The target is a histone H4 lysine-20 N-methyltransferase from Meloidogyne graminicola, possibly just one domain of it. The site is a surface of loops and helices, and the binder is a 72-residue minibinder.

Target sequence: MQSQRKITEYFSVRRSTRRQGKELQEEKMSILLKQIQTCSNEKFLQIYNCEEKGRGIKTKKSFAKGEFVVEYKGEIITSKIARIREEEYSQNENIGSYMYYFKHRGTVYCVDATQETKYKGRLINHSILRPNLRTRVIDFGESFYLILVARRDIEIGEELLYDYGERRADVISKNPWLIKS

Starting binder: MMTMEERVREVLRRNPKYRRYDSPQYIRYVAFSVEEVMEYGELSDEEIDDLILALAEGPKAFARFLERIARR

Co-folded model of the target and the binder:
Amino acid sequence: MQSQRKITEYFSVRRSTRRQGKELQEEKMSILLKQIQTCSNEKFLQIYNCEEKGRGIKTKKSFAKGEFVVEYKGEIITSKIARIREEEYSQNENIGSYMYYFKHRGTVYCVDATQETKYKGRLINHSILRPNLRTRVIDFGESFYLILVARRDIEIGEELLYDYGERRADVISKNPWLIKS
Amino acid sequence: MMTMEERVREVLRRNPKYRRYDSPQYIRYVAFSVEEVMEYGELSDEEIDDLILALAEGPKAFARFLERIARR
């Protein structure tokens, strides 16, 4: 009689512990997804203009290392479509570089953020020397996103900067047909 | 007079390993990176070409380049 209750209690405790850990992780992912989908951090990003550099983004909020900052939001397209658009865009010197290639589950995609929108991720400038953001592909099963996260603690008033050349070089090396224009 | 984008394109084109790295977006990225580094110190023509190749090679080569420049 005591052994049957002990087994049930032991099993229940183990289930409870595993469920608590799983529930916490699911909560963290749900919060992140909501932040991405509602664009909740956009209000903390300030567009600024520099005559010499054009547009950039400064933050009105501090970010801790690893914290979600903003999505690199645009139209997710296949590498085939992206190649066609690169040819079209290359004909116009007024069109800047707003295409970001990435690999996800063996497939090469591109976020094409060339069209002007209200979203600010596309306006974040590049730096090879002093990036404070890095990109991540994050997958929720039904959807995936290209996001920017803090590489270190970021203070209010800092310009946001990322280095995407590492990923572009990797994509180009593995998909050389993307260079041909 | 050659722009930095034109110089980057020429340097990469001459090297068989990097000749295929000719997308306008990649060329612009490299040019901006070279110009950023030049804001912090003068580079000779040879050093500029070495920097372009280091950027194309990757982060470890870039780090080695910066260490070399810091020690000259």

At the outset, binder helix 2 makes most of the contacts, running from target E86 past D163 and G165 to the target loop spanning H126 to R130. All structures here are modeled, so every effect on binding is a prediction rather than a measurement. Mutations are always in the binder, and each candidate is compared with the current lead, initially the starting binder.

The first candidate combines S to A at position 23 with V to L at position 37, and is predicted to weaken binding sharply. In the lead, loop residue S23 grazes target E86, and V37 in helix 2 rests against target L129. The candidate cannot be placed reliably, leaving the cause unclear.

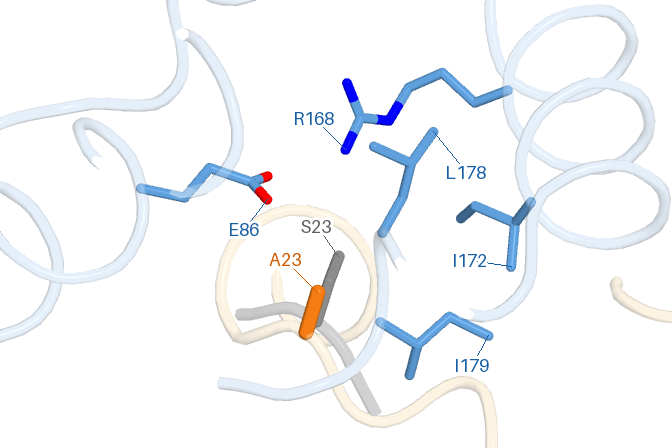
S to A at position 23, overlaid on the lead's pose near target E86 and I179, with the old side chain gray, the new one orange and target residues blue. Throughout, dashed lines are the polar contacts of just the one model drawn; the text goes by what most predictions agree on, which may be fewer bonds.

Together, Y to F at position 21, S to A at position 33 and K to E at position 60 are predicted to impair binding. The binder repositions, and loop residue 21 gains contact with target I179 and K180. In helix 2, A33 still meets target I128 but lacks the hydroxyl that bonded to target H126, a plausible cost. Position 60, in helix 4, stays off the interface.

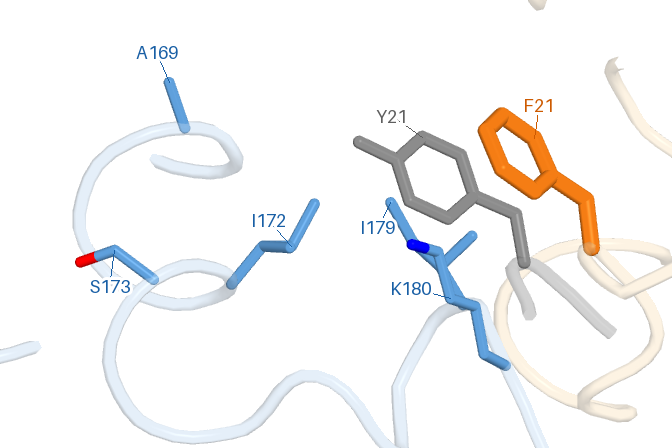
Y to F at position 21, near target I172, I179 and K180.

R to G at position 20 is predicted to strengthen binding. The loop arginine had no lasting target contact, and glycine only brushes target I179 and K180. Its neighbors gain more: binder Y21 and S23 settle against I179, with S23 adding a backbone hydrogen bond, although binder Y29 loses its bond to target D163. Glycine's flexibility may let the loop fit closer. This candidate becomes the current lead.

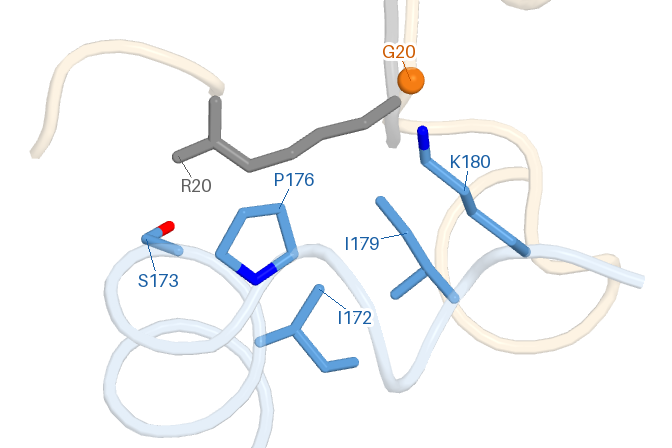
R to G at position 20, near target I179 and K180.

Pairing Q to N at position 25 with E to N at position 36, both in helix 2, is predicted to impair binding severely. N25 hydrogen-bonds to target E86 and S97, where glutamine simply lay against E86. N36 keeps a bond to the target I128 backbone but loses glutamate's hold on S127 and L129, perhaps because it is shorter and uncharged. The binder moves, and its Y40 no longer bonds to target R130.

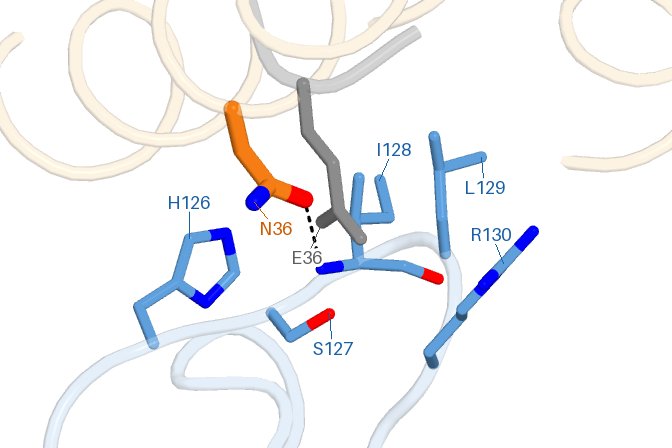
E to N at position 36, beside target S127, I128 and L129.

With Y to H at position 29 and E to V at position 36, the candidate is predicted to weaken binding greatly. The lead's Y29 covers target H126, Y164 and G165, while its E36 bonds to the neighboring stretch of target loop. No dependable pose emerges. Valine's side chain cannot form hydrogen bonds, but the histidine may also contribute.

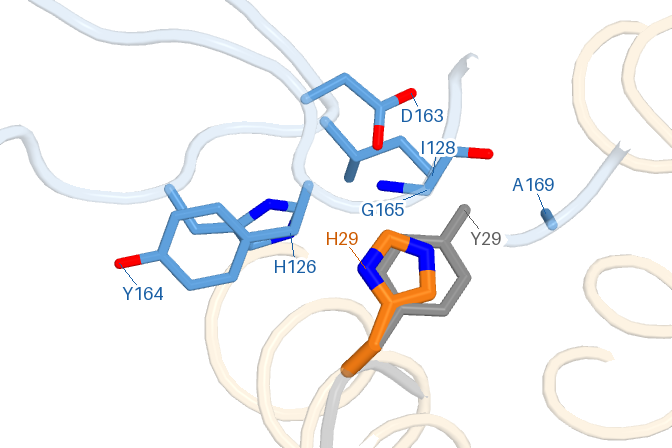
Y to H at position 29, overlaid on the lead's pose near target H126, Y164 and G165.

R to L at position 28 is predicted to impair binding heavily. This helix 2 arginine skims target G96 and S97, whereas leucine skims only S97. The binder shifts and its Y29 leaves target Y164. A long polar side chain may suit this edge, though such light contacts hardly explain so large an effect.

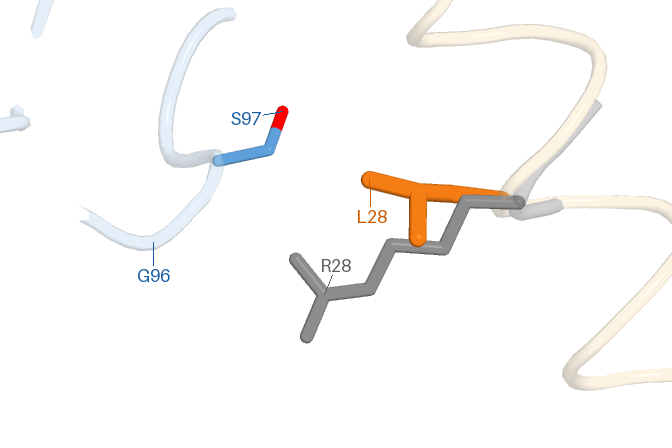
R to L at position 28, beside target G96 and S97.

The combination of S to L at position 23 and Q to S at position 25 is predicted to improve binding. Leucine trades serine's backbone bond with target I179 for packing against target E86 and Y101. S25 hydrogen-bonds to E86 through its side chain and to E86 and target R168 through its backbone, while binder P24 now meets target E86 and S90. A smaller residue may let the start of helix 2 sit closer, but the two effects cannot be separated. Both mutations enter the current lead.

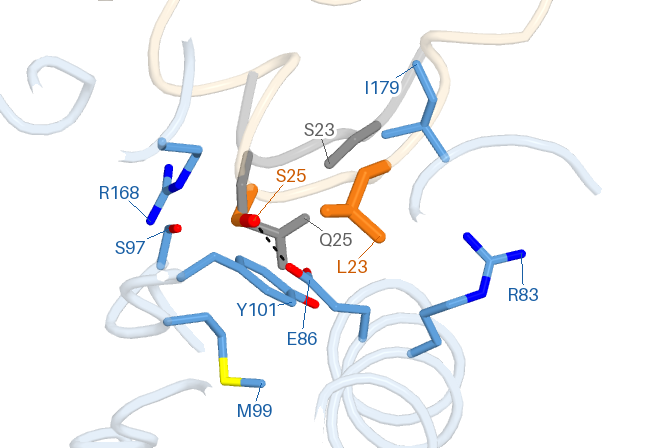
S to L at position 23 and Q to S at position 25, near target E86, M99, Y101 and R168.

D to N at position 22 is predicted to leave binding about the same. This loop position goes from a glancing contact with target I179 to a backbone hydrogen bond, and binder S25 bonds to target R168 through its side chain instead of its backbone. The current lead stays.

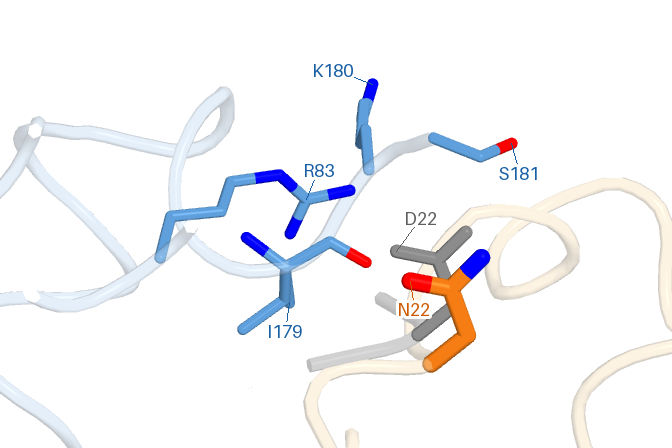
D to N at position 22, near target I179, K180 and S181.

Introducing L to F at both positions 55 and 66 is predicted to weaken binding substantially. F55 in helix 3 makes fuller contact with target I128 than leucine did. In helix 4, however, F66 scarcely reaches target L129, which L66 lay against, and binder F62 loses L129 too. The bulkier rings may disturb the fit around this hydrophobic patch.

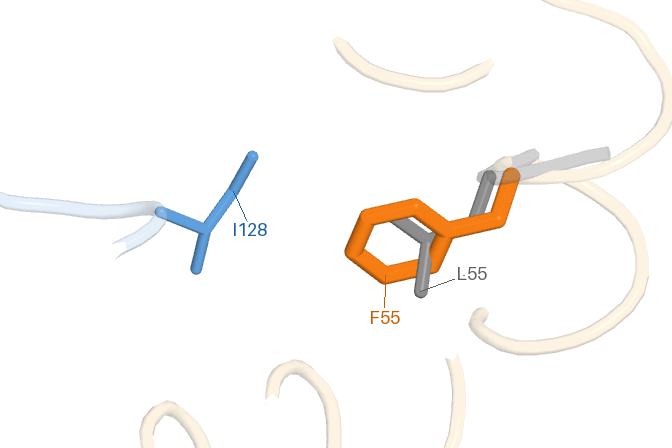
L to F at position 55, beside target I128.

A candidate carrying L to R at position 23, R to N at position 28 and F to K at position 32 is predicted to impair binding. R23 forms a salt bridge with target E86 and bonds to the target backbone from W177 to I179, but leaves Y101 and approaches the like-charged target R83. N28 retains target S97 but not G96, and K32 in helix 2 meets target H126 as well as Y164. Charge repulsion and lost hydrophobic packing may outweigh the new polar contacts.

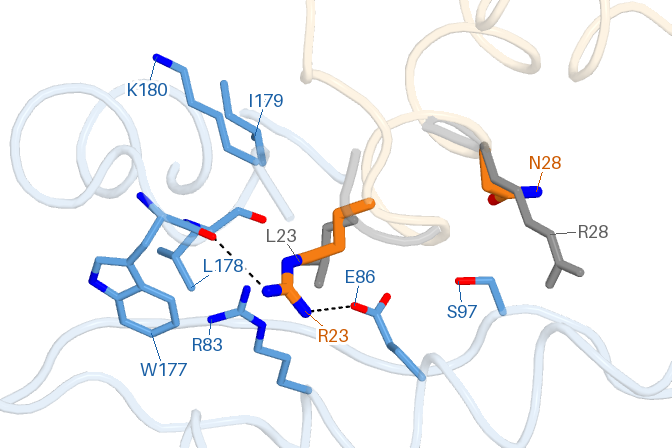
L to R at position 23 and R to N at position 28, near target R83, E86, S97 and I179.

P to K at position 24, alongside Y to L at position 29, is predicted to weaken binding. Lysine keeps target S90 but loses proline's contact with E86, and leucine keeps target H126 and Y164 but misses G165. Binder S25 also loses its backbone bonds, and L23 leaves target Y101. Proline may help hold the start of helix 2 in shape.

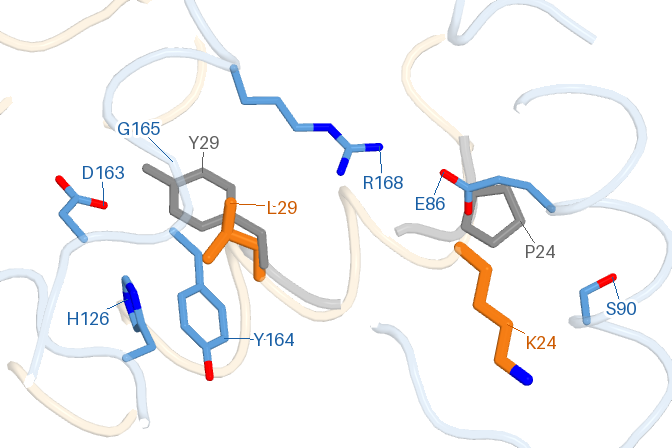
P to K at position 24 and Y to L at position 29, near target E86, S90, H126 and Y164.

On its own, K to E at position 60 is predicted to impair binding drastically. The lysine makes no persistent target contact, yet the candidate has no reliable placement. Contacts do not explain this, and an earlier candidate containing the same mutation did keep a pose.

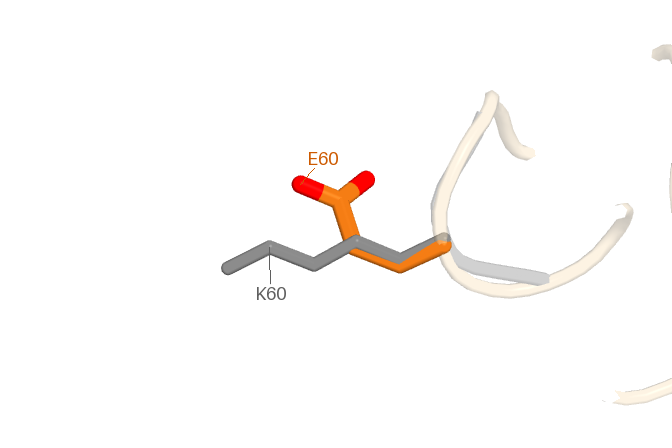
K to E at position 60, overlaid on the lead's pose, with no target residue close enough to draw.

Combining Y to W at position 21 with Y to E at position 40 is predicted to weaken binding considerably. Tryptophan preserves contact with target I172 and I179. E40 in helix 2 still meets target L129 but loses tyrosine's hydrogen bond to R130, despite its complementary charge. Binder S25 and S33 also lose bonds to target R168 and H126, suggesting a looser fit along the helix.

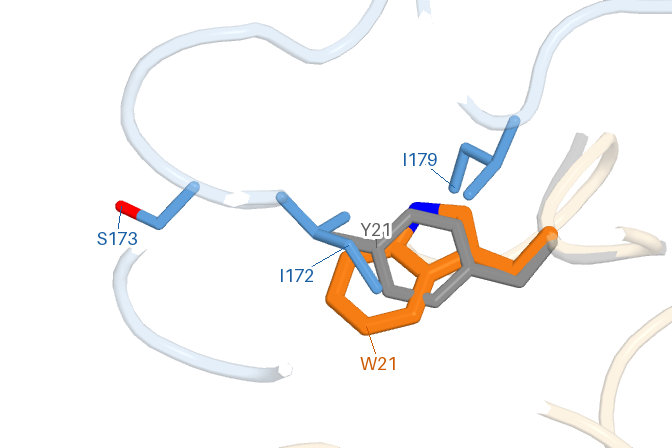
Y to W at position 21, beside target I172 and I179.

Y to K at position 26, F to V at position 62 and L to I at position 66 are jointly predicted to impair binding strongly. Position 26 in helix 2 loses its contact with target I172. V62 only grazes target I128 and I172, where phenylalanine covered I128 and L129, and I66 moves from L129 to target N175, W177 and L178. Helix 4 appears to lose its hydrophobic footing.

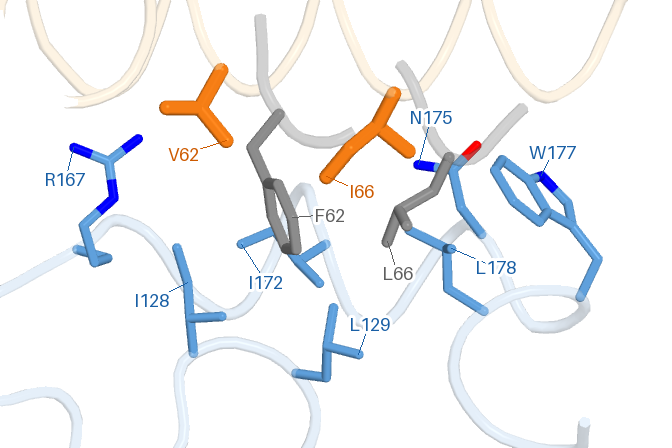
F to V at position 62 and L to I at position 66, near target I128, L129, W177 and L178.

Taken together, D to N at position 22, F to M at position 32 and A to R at position 63 are predicted to strengthen binding. N22 stays peripheral, near target I179 and K180, and position 63 in helix 4 remains off the interface. Flexible M32 reaches target H126 as well as Y164, binder Y26 gains target R168, and binder Y29 regains its bond to target D163. Since N22 alone made little difference, the other mutations probably matter, but neither is isolated. All three are kept.

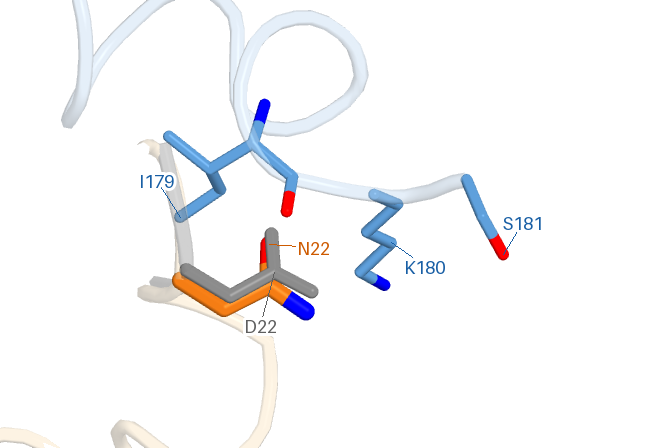
D to N at position 22, near target I179, K180 and S181.

This candidate is the best overall. With G20, N22, L23, S25, M32 and R63, it has a confidently modeled interface and is predicted to bind far better than the starting binder.

Final binder: MMTMEERVREVLRRNPKYRGYNLPSYIRYVAMSVEEVMEYGELSDEEIDDLILALAEGPKAFRRFLERIARR

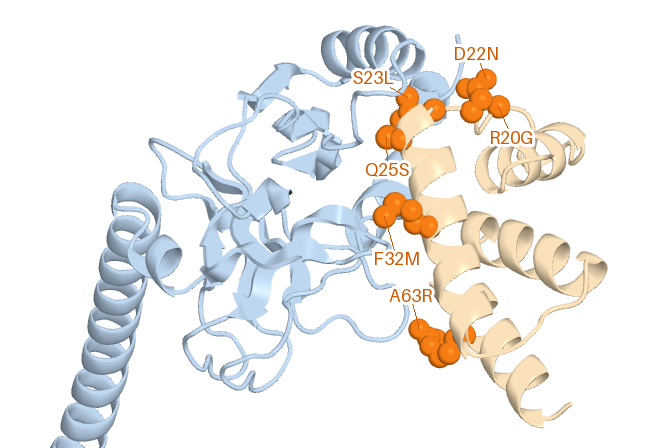
The final complex, with the target pale blue, the binder pale orange and side chains that differ from the start as orange spheres.

For this target, the predictions favor a helix anchored at both ends. At one end, binder E36 and S33 hydrogen-bond to the target loop from H126 to L129, and Y40 bonds to target R130, while hydrophobic V37, F62 and L66 cover the target's I128 and L129 patch. At the other, they favor glycine at binder position 20, aromatics at 21 and 26 against target I172, and leucine at 23 against target Y101 and I179, followed by proline and a small hydrogen-bonding serine at target E86. In between, they favor binder R28 beside target S97, with Y29 and M32 over target H126 and Y164.

The predictions disfavor shortening E36, removing the hydroxyls at binder positions 29, 33 and 40, resizing the hydrophobic residues around target I128 and L129, and placing positive charge near target R83, though these lessons come from combined mutations. Leucine at binder position 28 and glutamate at 60 are each disfavored on their own.